The target is a DUF306 domain-containing protein.

Target sequence: MKLSSKKLLAALSLPMLMTACASNGDDVKEITAADLQHHNWSLISVDGKAVTAEEGQALPNLEVGEKMTANGNAGCNNFFGQAELKNNQFRIEKMALTMKMCMGESMDVEQAFSQTLSDWSDMTLTKDGLVLKNDAHTLTFKLSDWK

Starting minibinder sequence: DNNFFDKDYRYIRLQYKDKGKDGKLKIAPLKIKKSDDPEEVIELFFKLEGIEDYEVVAIYYDN

Predicted structure:
């Protein structure tokens, strides 16, 4: 099964809860806050184009913390906000960014990053990363829980 | 290159003091959505910065 997100089966598969385990892995039917919290994802591509970090700098990233707070680097500026997850769609409410001057590729990345995350996008979550997609952009992240 | 303001965003300068630290005046320039309440965004800023004892001195709107 290649679909990583499926939101509806829960009602009938509840008995296997005791091991959530029973429902683990094969089909992420509904992405939950627990799936996102305490993880960090590095942005590796925008619209199929690889994102490269300048020497000495990390890739843009998204971190989701306790109580669904979100923060990271959008390409040039840092951002923060309140993550919201609904029907396998994701957005960051109250998203704010710092105001450093951006140049070149990082400006384009930040524009795509902030446009995608500041409103609803479709989230696909796998063991290796996540994809956020809306009508304008597709952002591909790799799981990178550093430390 | 943020010389062209995005129409959907408000550009503010948050002036504040971290009273649990050195109490010095600090400035955080922020780009926030116009549809969002700046006060709520600022609360999130302090929460994520780990600042519990603060004074908001001023909020300047650049647009």
């Amino acid at each position: 099964m290649k679909l990583s997100s499926k939101k509806l089966l829960a009602a009938l598969s509840l008995p296997m809860l005791m091991t959530a385990c029973a429902s683990n892995g094969d089909d992420v039917k509904e992405i939950t806050a627990a799936d996102l919290q305490h993880h960090n994802w590095s942005l590796i591509s925008v619209d199929g184009k690889a994102v490269t970090a300048e020497e000495g700098q990390a890739l843009p990233n998204l971190e989701v913390g306790e109580k669904m707070t979100a923060n990271g680097n959008a390409g040039c500026n840092n951002f923060f906000g309140q993550a919201e997850l609904k029907n396998n769609q994701f957005r960051i409410e109250k998203m704010a960014l710092t105001m450093k001057m951006c140049m070149g590729e990082s400006m384009d990345v930040e524009q795509a990053f902030s446009q995608t995350l500041s409103d609803w996008s479709d989230m696909t979550l796998t063991k290796d990363g996540l994809v956020l997609k809306n009508d304008a952009h597709t952002l591909t992240f790799k799981l990178s829980d550093w430390k | 290159d943020n010389n062209f303001f995005d129409k959907d965003y408000r550009y503010i300068r948050l002036q504040y003091k971290d009273k649990g630290k050195d109490g010095k005046l600090k400035i955080a320039p922020l780009k926030i959505k116009k549809s969002d309440d700046p006060e709520e965004v600022i609360e999130l800023f302090f929460k994520l910065e780990g600042i519990e004892d603060y004074e908001v001195v001023a909020i300047y709107y650049d647009n």

All structures and outcomes described here are computed predictions, not experimental measurements.

The first candidate is D1F+Y11V. In the starting binder, the initial baseline, the terminal Asp1 rests against target Met107, and Tyr11 in the first strand lies against target Met99. The pair is predicted to be tolerated, with no gain, so the baseline stays. Phe1 only grazes Met107, while Val11 still meets Met99, suggesting that a smaller nonpolar side chain can serve there.

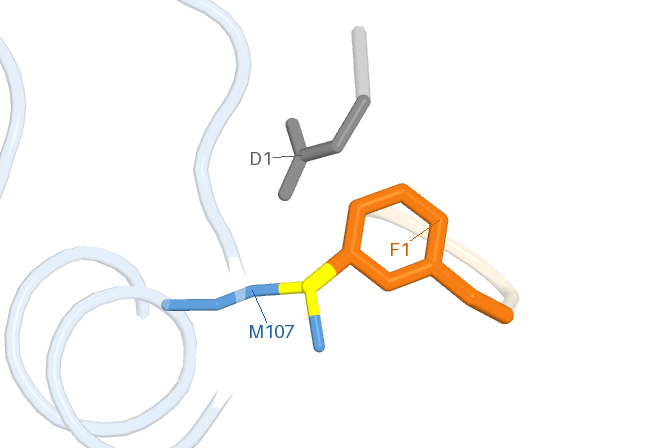
D1F near target Met107, with the old binder laid onto the new pose, the old side chain gray, the new one orange and the target blue. Throughout, dashed lines are the polar contacts of just the one model drawn; a bond that most other predictions lack is treated as absent in the text.

K31L+K33R alters the second strand, where Lys31 contacts target Leu97 and shares a backbone hydrogen bond with it, and Lys33 hydrogen-bonds to the backbone of target Ser118. This candidate is predicted to bind better and becomes the baseline. Leu31 keeps the backbone bond and lies against target Met99, a nonpolar neighbor that plausibly suits leucine. Arg33 makes only light contact, but binder Phe4 gains target Ser114 and Gln115, and binder Phe5 gains Leu97.

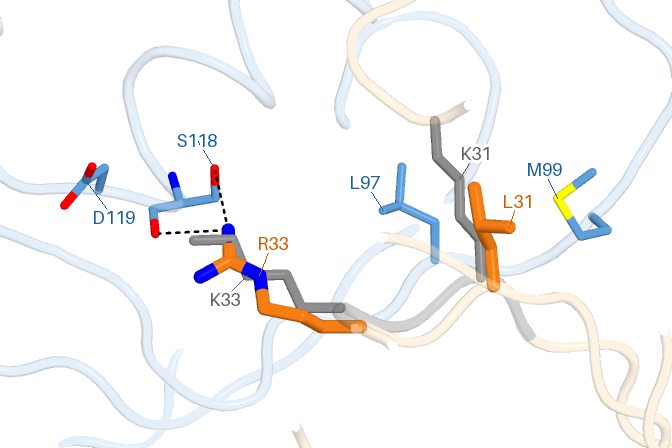
K31L+K33R with target Leu97, Met99, Ser118 and Asp119.

F4G+Y11N removes two rings: Phe4, which sits against Gln111, Ser114 and Gln115 on a target helix, and Tyr11, which covers target Met99. The changes are predicted to be severely damaging. The binder can no longer be placed reliably on the target. Lost packing is a likely cause, and glycine may also loosen the binder's first helix.

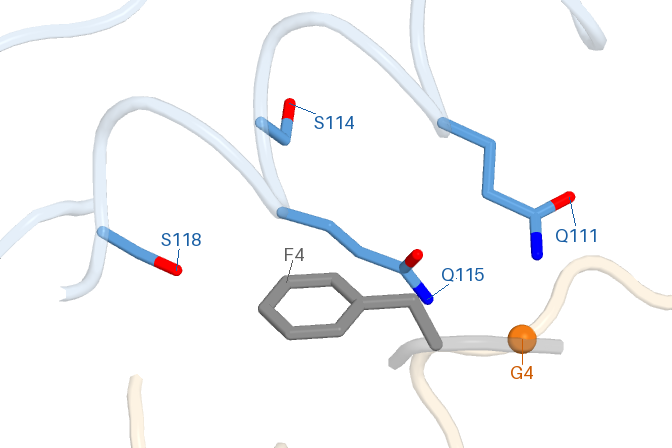
F4G with target Gln111, Ser114, Gln115 and Ser118.

N3H+P29K changes loop residue Asn3, which brushes target Gln111, and second-strand Pro29, which skims target Leu97, Thr98 and Met99. The candidate is predicted to bind much worse. His3 remains peripheral, while Lys29 settles against Met99 and binder Leu31 loses that contact. Lysine may displace a better partner for the methionine, although its effect is not isolated.

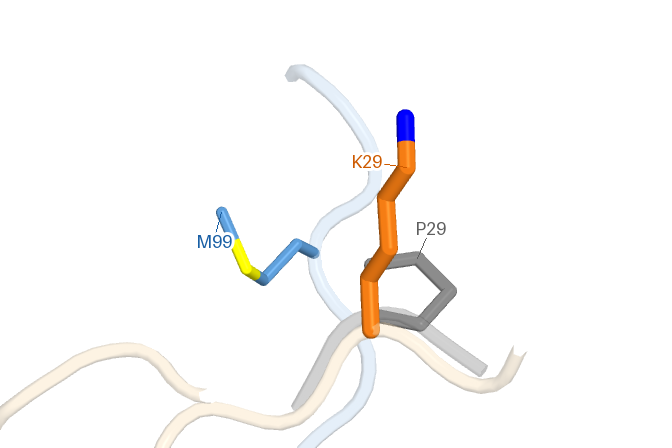
P29K beside target Met99.

In F4Y+K47L, the ring facing target Gln111, Ser114 and Gln115 gains a hydroxyl, and the second helix loses Lys47, which lies close to target Lys67. The combination is predicted to be advantageous and is carried forward. Tyr4 keeps the ring's contacts and hydrogen-bonds to target Ser118, while Leu47 lightly touches target Thr69. Binder Arg33 also gains a salt bridge to target Asp119. Both the added polar bonds and relief of repulsion between the lysines may contribute.

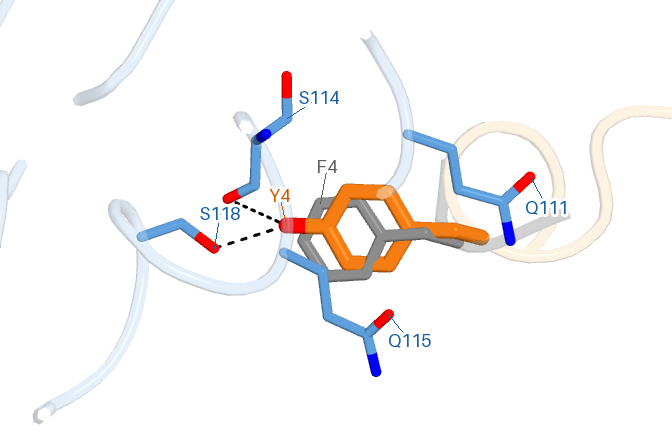
F4Y with target Gln111, Ser114, Gln115 and Ser118.

D36S+P38V replaces Asp36, a loop residue against target Lys94, and Pro38, which has no stable target contact from the second helix. Predicted binding is about the same, and the baseline is retained. Ser36 only brushes target Lys94 and Met95, while binder Ile32 gains contact with target Ala96. Neither original side chain appears essential.

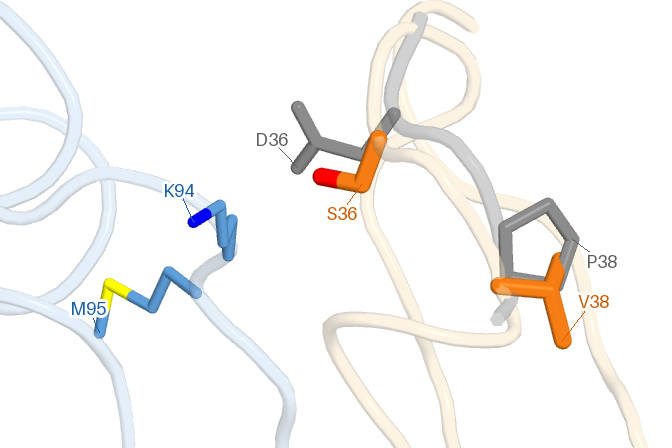
D36S+P38V with target Lys94 and Met95.

The next candidate is I32E+R33K+L44F. Ile32 lightly contacts target Met95 and Ala96, Arg33 bonds to target Ser118 and Asp119, and Leu44 in the second helix lies across target Phe80, Gly81, Gln82 and Lys94. Together the changes are predicted to be highly damaging, and no dependable binding arrangement emerges. A charge beside nonpolar residues or an oversized ring at position 44 could be responsible, as could the loss of arginine.

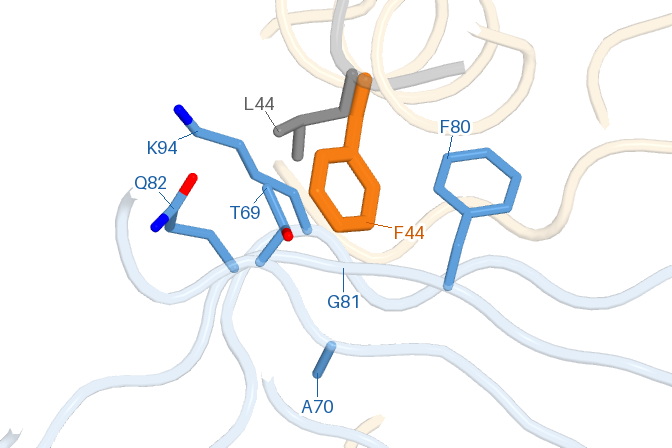
L44F, with the variant laid onto the earlier design's pose, near target Thr69, Phe80, Gly81, Gln82 and Lys94.

D8Y+P29D+I32V changes Asp8, which has no lasting target contact, Pro29, now against target Met99, and Ile32, at the edge of target Met95 and Ala96. Predicted to bind better, this candidate becomes the baseline. Tyr8 finds no steady partner, Asp29 and Val32 touch the target only lightly, and binder Arg33 loses its salt bridge. These contacts do not explain the gain.

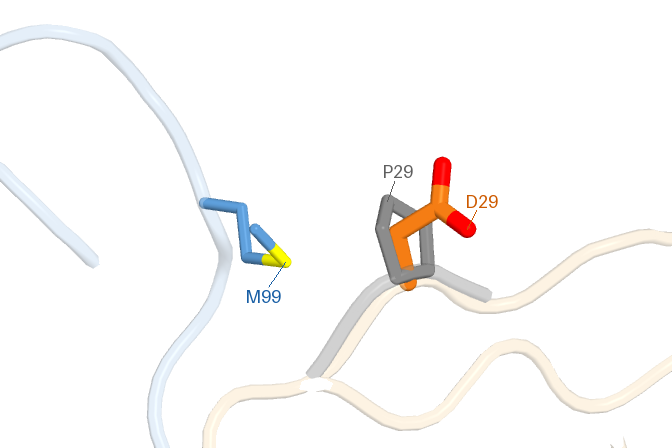
P29D beside target Met99.

Y11K+L44R puts positive charges in place of Tyr11, on target Met99, and Leu44, on the patch around target Phe80. The result is predicted to bind far worse. Lys11 still reaches Met99. Arg44 retains target Phe80 and Gly81 and hydrogen-bonds to Gln82, but loses Lys94. The new bond probably cannot repay the cost of placing charges on nonpolar surfaces, one of them near a target lysine.

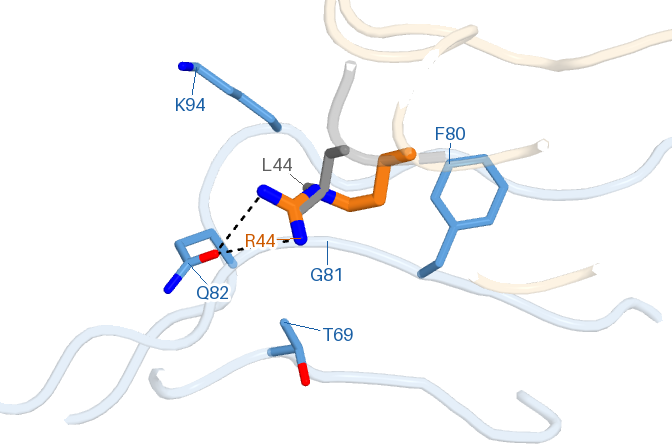
L44R with target Thr69, Phe80, Gly81, Gln82 and Lys94.

D29I+V32F adds nonpolar bulk to the second strand, where Asp29 skims target Leu97 to Met99 and Val32 skims target Met95 and Ala96. This pair is predicted to be strongly damaging. Ile29 and Phe32 make closer contact with Met99 and Ala96, respectively, but binder Phe5 loses Leu97 and binder Val41 loses target Lys94. Tighter local packing may come at the expense of the fit elsewhere.

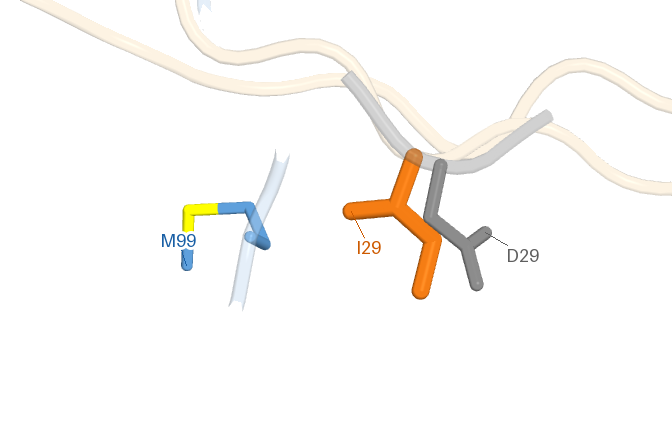
D29I beside target Met99.

E40F+F45H alters the second helix, where Glu40 forms a salt bridge with target Lys94 and Phe45 meets target Phe80. Much worse binding is predicted. Both new residues touch the same partners, but the salt bridge disappears and the binder shifts on the target. The charge pair, the nonpolar ring or both probably help to hold this helix in position.

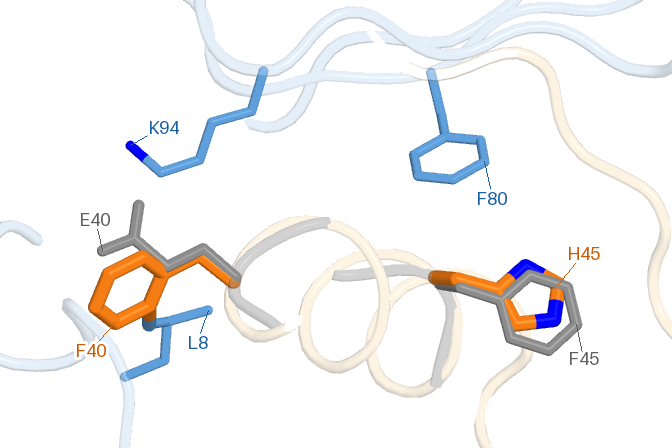
E40F+F45H, with the old binder laid onto the new pose, near target Leu8, Phe80 and Lys94.

F5V+D29H+V41K spans both helices and the second strand. Phe5 nestles among target Leu97, Glu110, Gln111 and Ser114, Asp29 borders target Met99, and Val41 contacts target Phe80 and Lys94. The candidate is predicted to bind far worse, and its placement on the target is uncertain. Valine may underfill the space left by Phe5, and Lys41 would bring a like charge toward Lys94, but the effects cannot be separated.

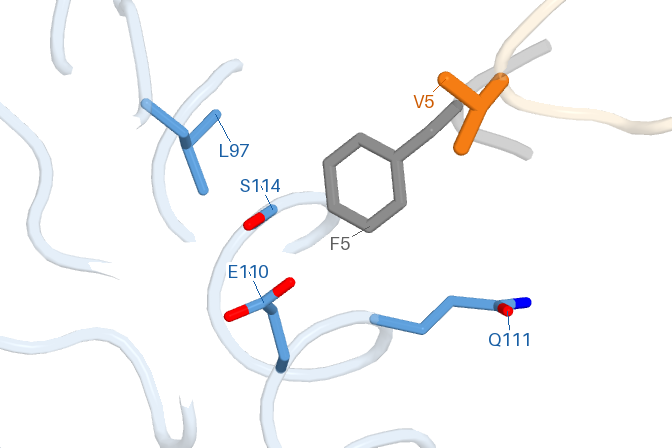
F5V, with the variant laid onto the earlier design's pose, near target Leu97, Glu110, Gln111 and Ser114.

R33K+L44F repeats two earlier changes while leaving position 32 alone. Arg33 bonds to the backbone of target Ser118, and Leu44 covers target Phe80, Gly81, Gln82 and Lys94. The pair is predicted to be very damaging. Lys33 preserves the hydrogen bond, whereas Phe44 gives up Phe80 and Lys94 and reaches target Thr69. A poorly fitting ring is the likelier cause, though the lysine may contribute.

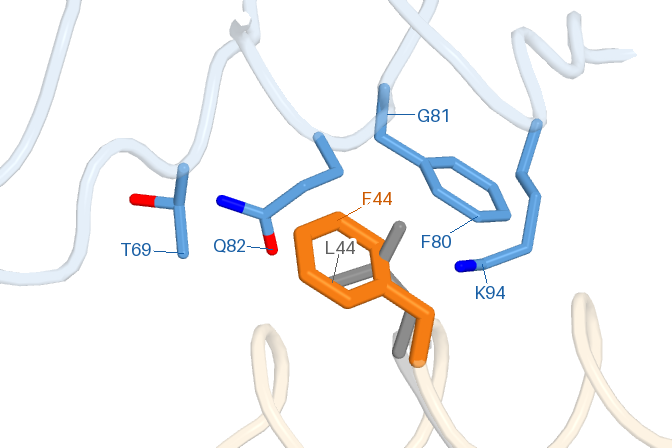
L44F with target Thr69, Phe80, Gly81, Gln82 and Lys94.

A28I+L48V enlarges Ala28, a second-strand residue without persistent target contact, and shortens Leu48, which meets target Thr69 and Phe80 from the second helix. These changes are predicted to be advantageous and enter the baseline. Ile28 stays off the interface and Val48 keeps both partners, so the contacts leave the gain unexplained. Isoleucine's preference for strands may play a part.

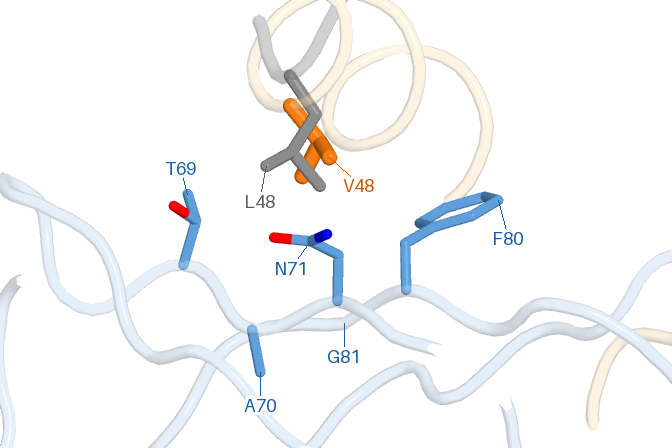
L48V with target Thr69, Ala70, Asn71, Phe80 and Gly81.

F5Y+D36S modifies Phe5, among target Leu97, Glu110, Gln111 and Ser114, and Asp36, beside target Lys94. The changes are predicted to be tolerated but are not adopted. Tyr5 exchanges its packing for a hydrogen bond to Glu110, and Ser36 stays against Lys94. Binder Arg33 trades its bond to target Ser118 for a backbone bond with target Met95. The gains and losses may roughly cancel.

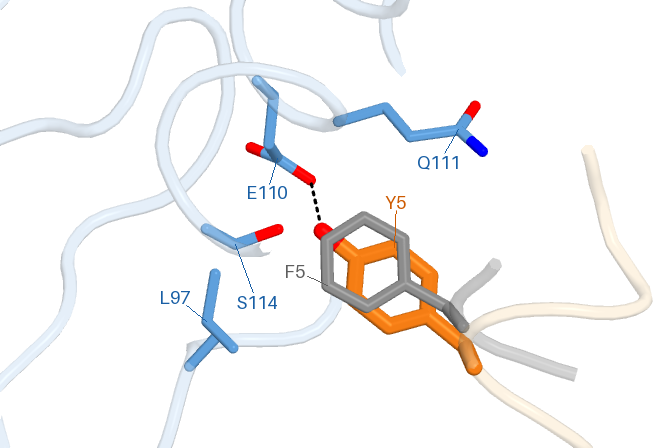
F5Y with target Leu97, Glu110, Gln111 and Ser114.

D6E+D36S lengthens Asp6, a first-helix residue with no regular target partner, and again replaces Asp36 beside target Lys94. The predicted effect is neutral, leaving the baseline in place. Glu6 remains unengaged, Ser36 keeps Lys94, and binder Arg33 again pairs with the backbone of target Met95. With every D36S candidate neutral, the charge at position 36 appears dispensable.

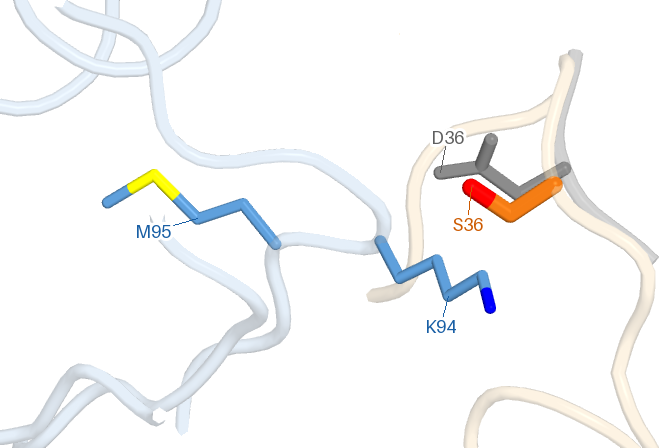
D36S with target Lys94 and Met95.

The best design overall carries F4Y+D8Y+A28I+P29D+K31L+I32V+K33R+K47L+L48V. It is predicted to bind far better than the starting binder, and its interface is modelled with confidence.

Final sequence: DNNYFDKYYRYIRLQYKDKGKDGKLKIIDLLVRKSDDPEEVIELFFLVEGIEDYEVVAIYYDN

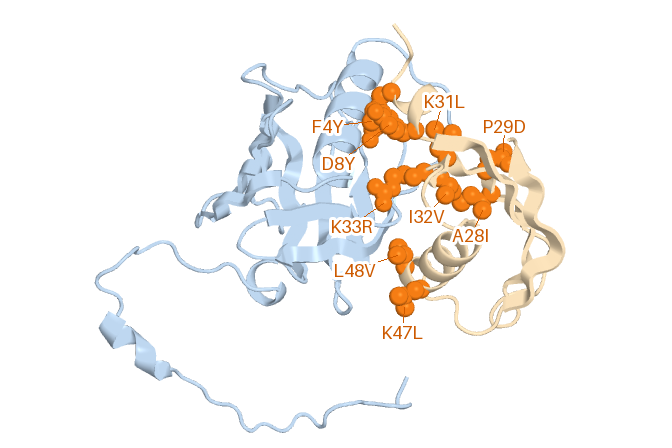
The final complex, with the target pale blue, the binder pale orange and side chains that differ from the start as orange spheres.

The predictions favor a binder that engages three parts of this target. Against the target helix spanning Glu110 to Ser118, they favor aromatic residues at binder positions 4 and 5: a tyrosine at 4 that can bond to Ser118, and phenylalanine or tyrosine at 5. Along the target loop bearing Leu97 and Met99, they favor backbone pairing through binder Leu31 and nonpolar contact from position 11, where tyrosine or valine serves. The preferred second strand also has Asp29, a compact Val32 and an Arg33 reaching target Ser118, although none was tested alone.

Around target Phe80, the predictions favor a nonpolar helix face of binder Val41, Leu44, Phe45 and Val48, flanked by Glu40 paired with target Lys94 and an uncharged residue at 47 near target Lys67. Binder positions 1, 6, 36 and 38 accept the substitutions tried. Judging from combined changes, the features to avoid are loss of the rings at 4 and 5, lysine or asparagine at 11, positive charge at 41 or 44, phenylalanine at 32 or 44, and removal of the Glu40 salt bridge together with Phe45.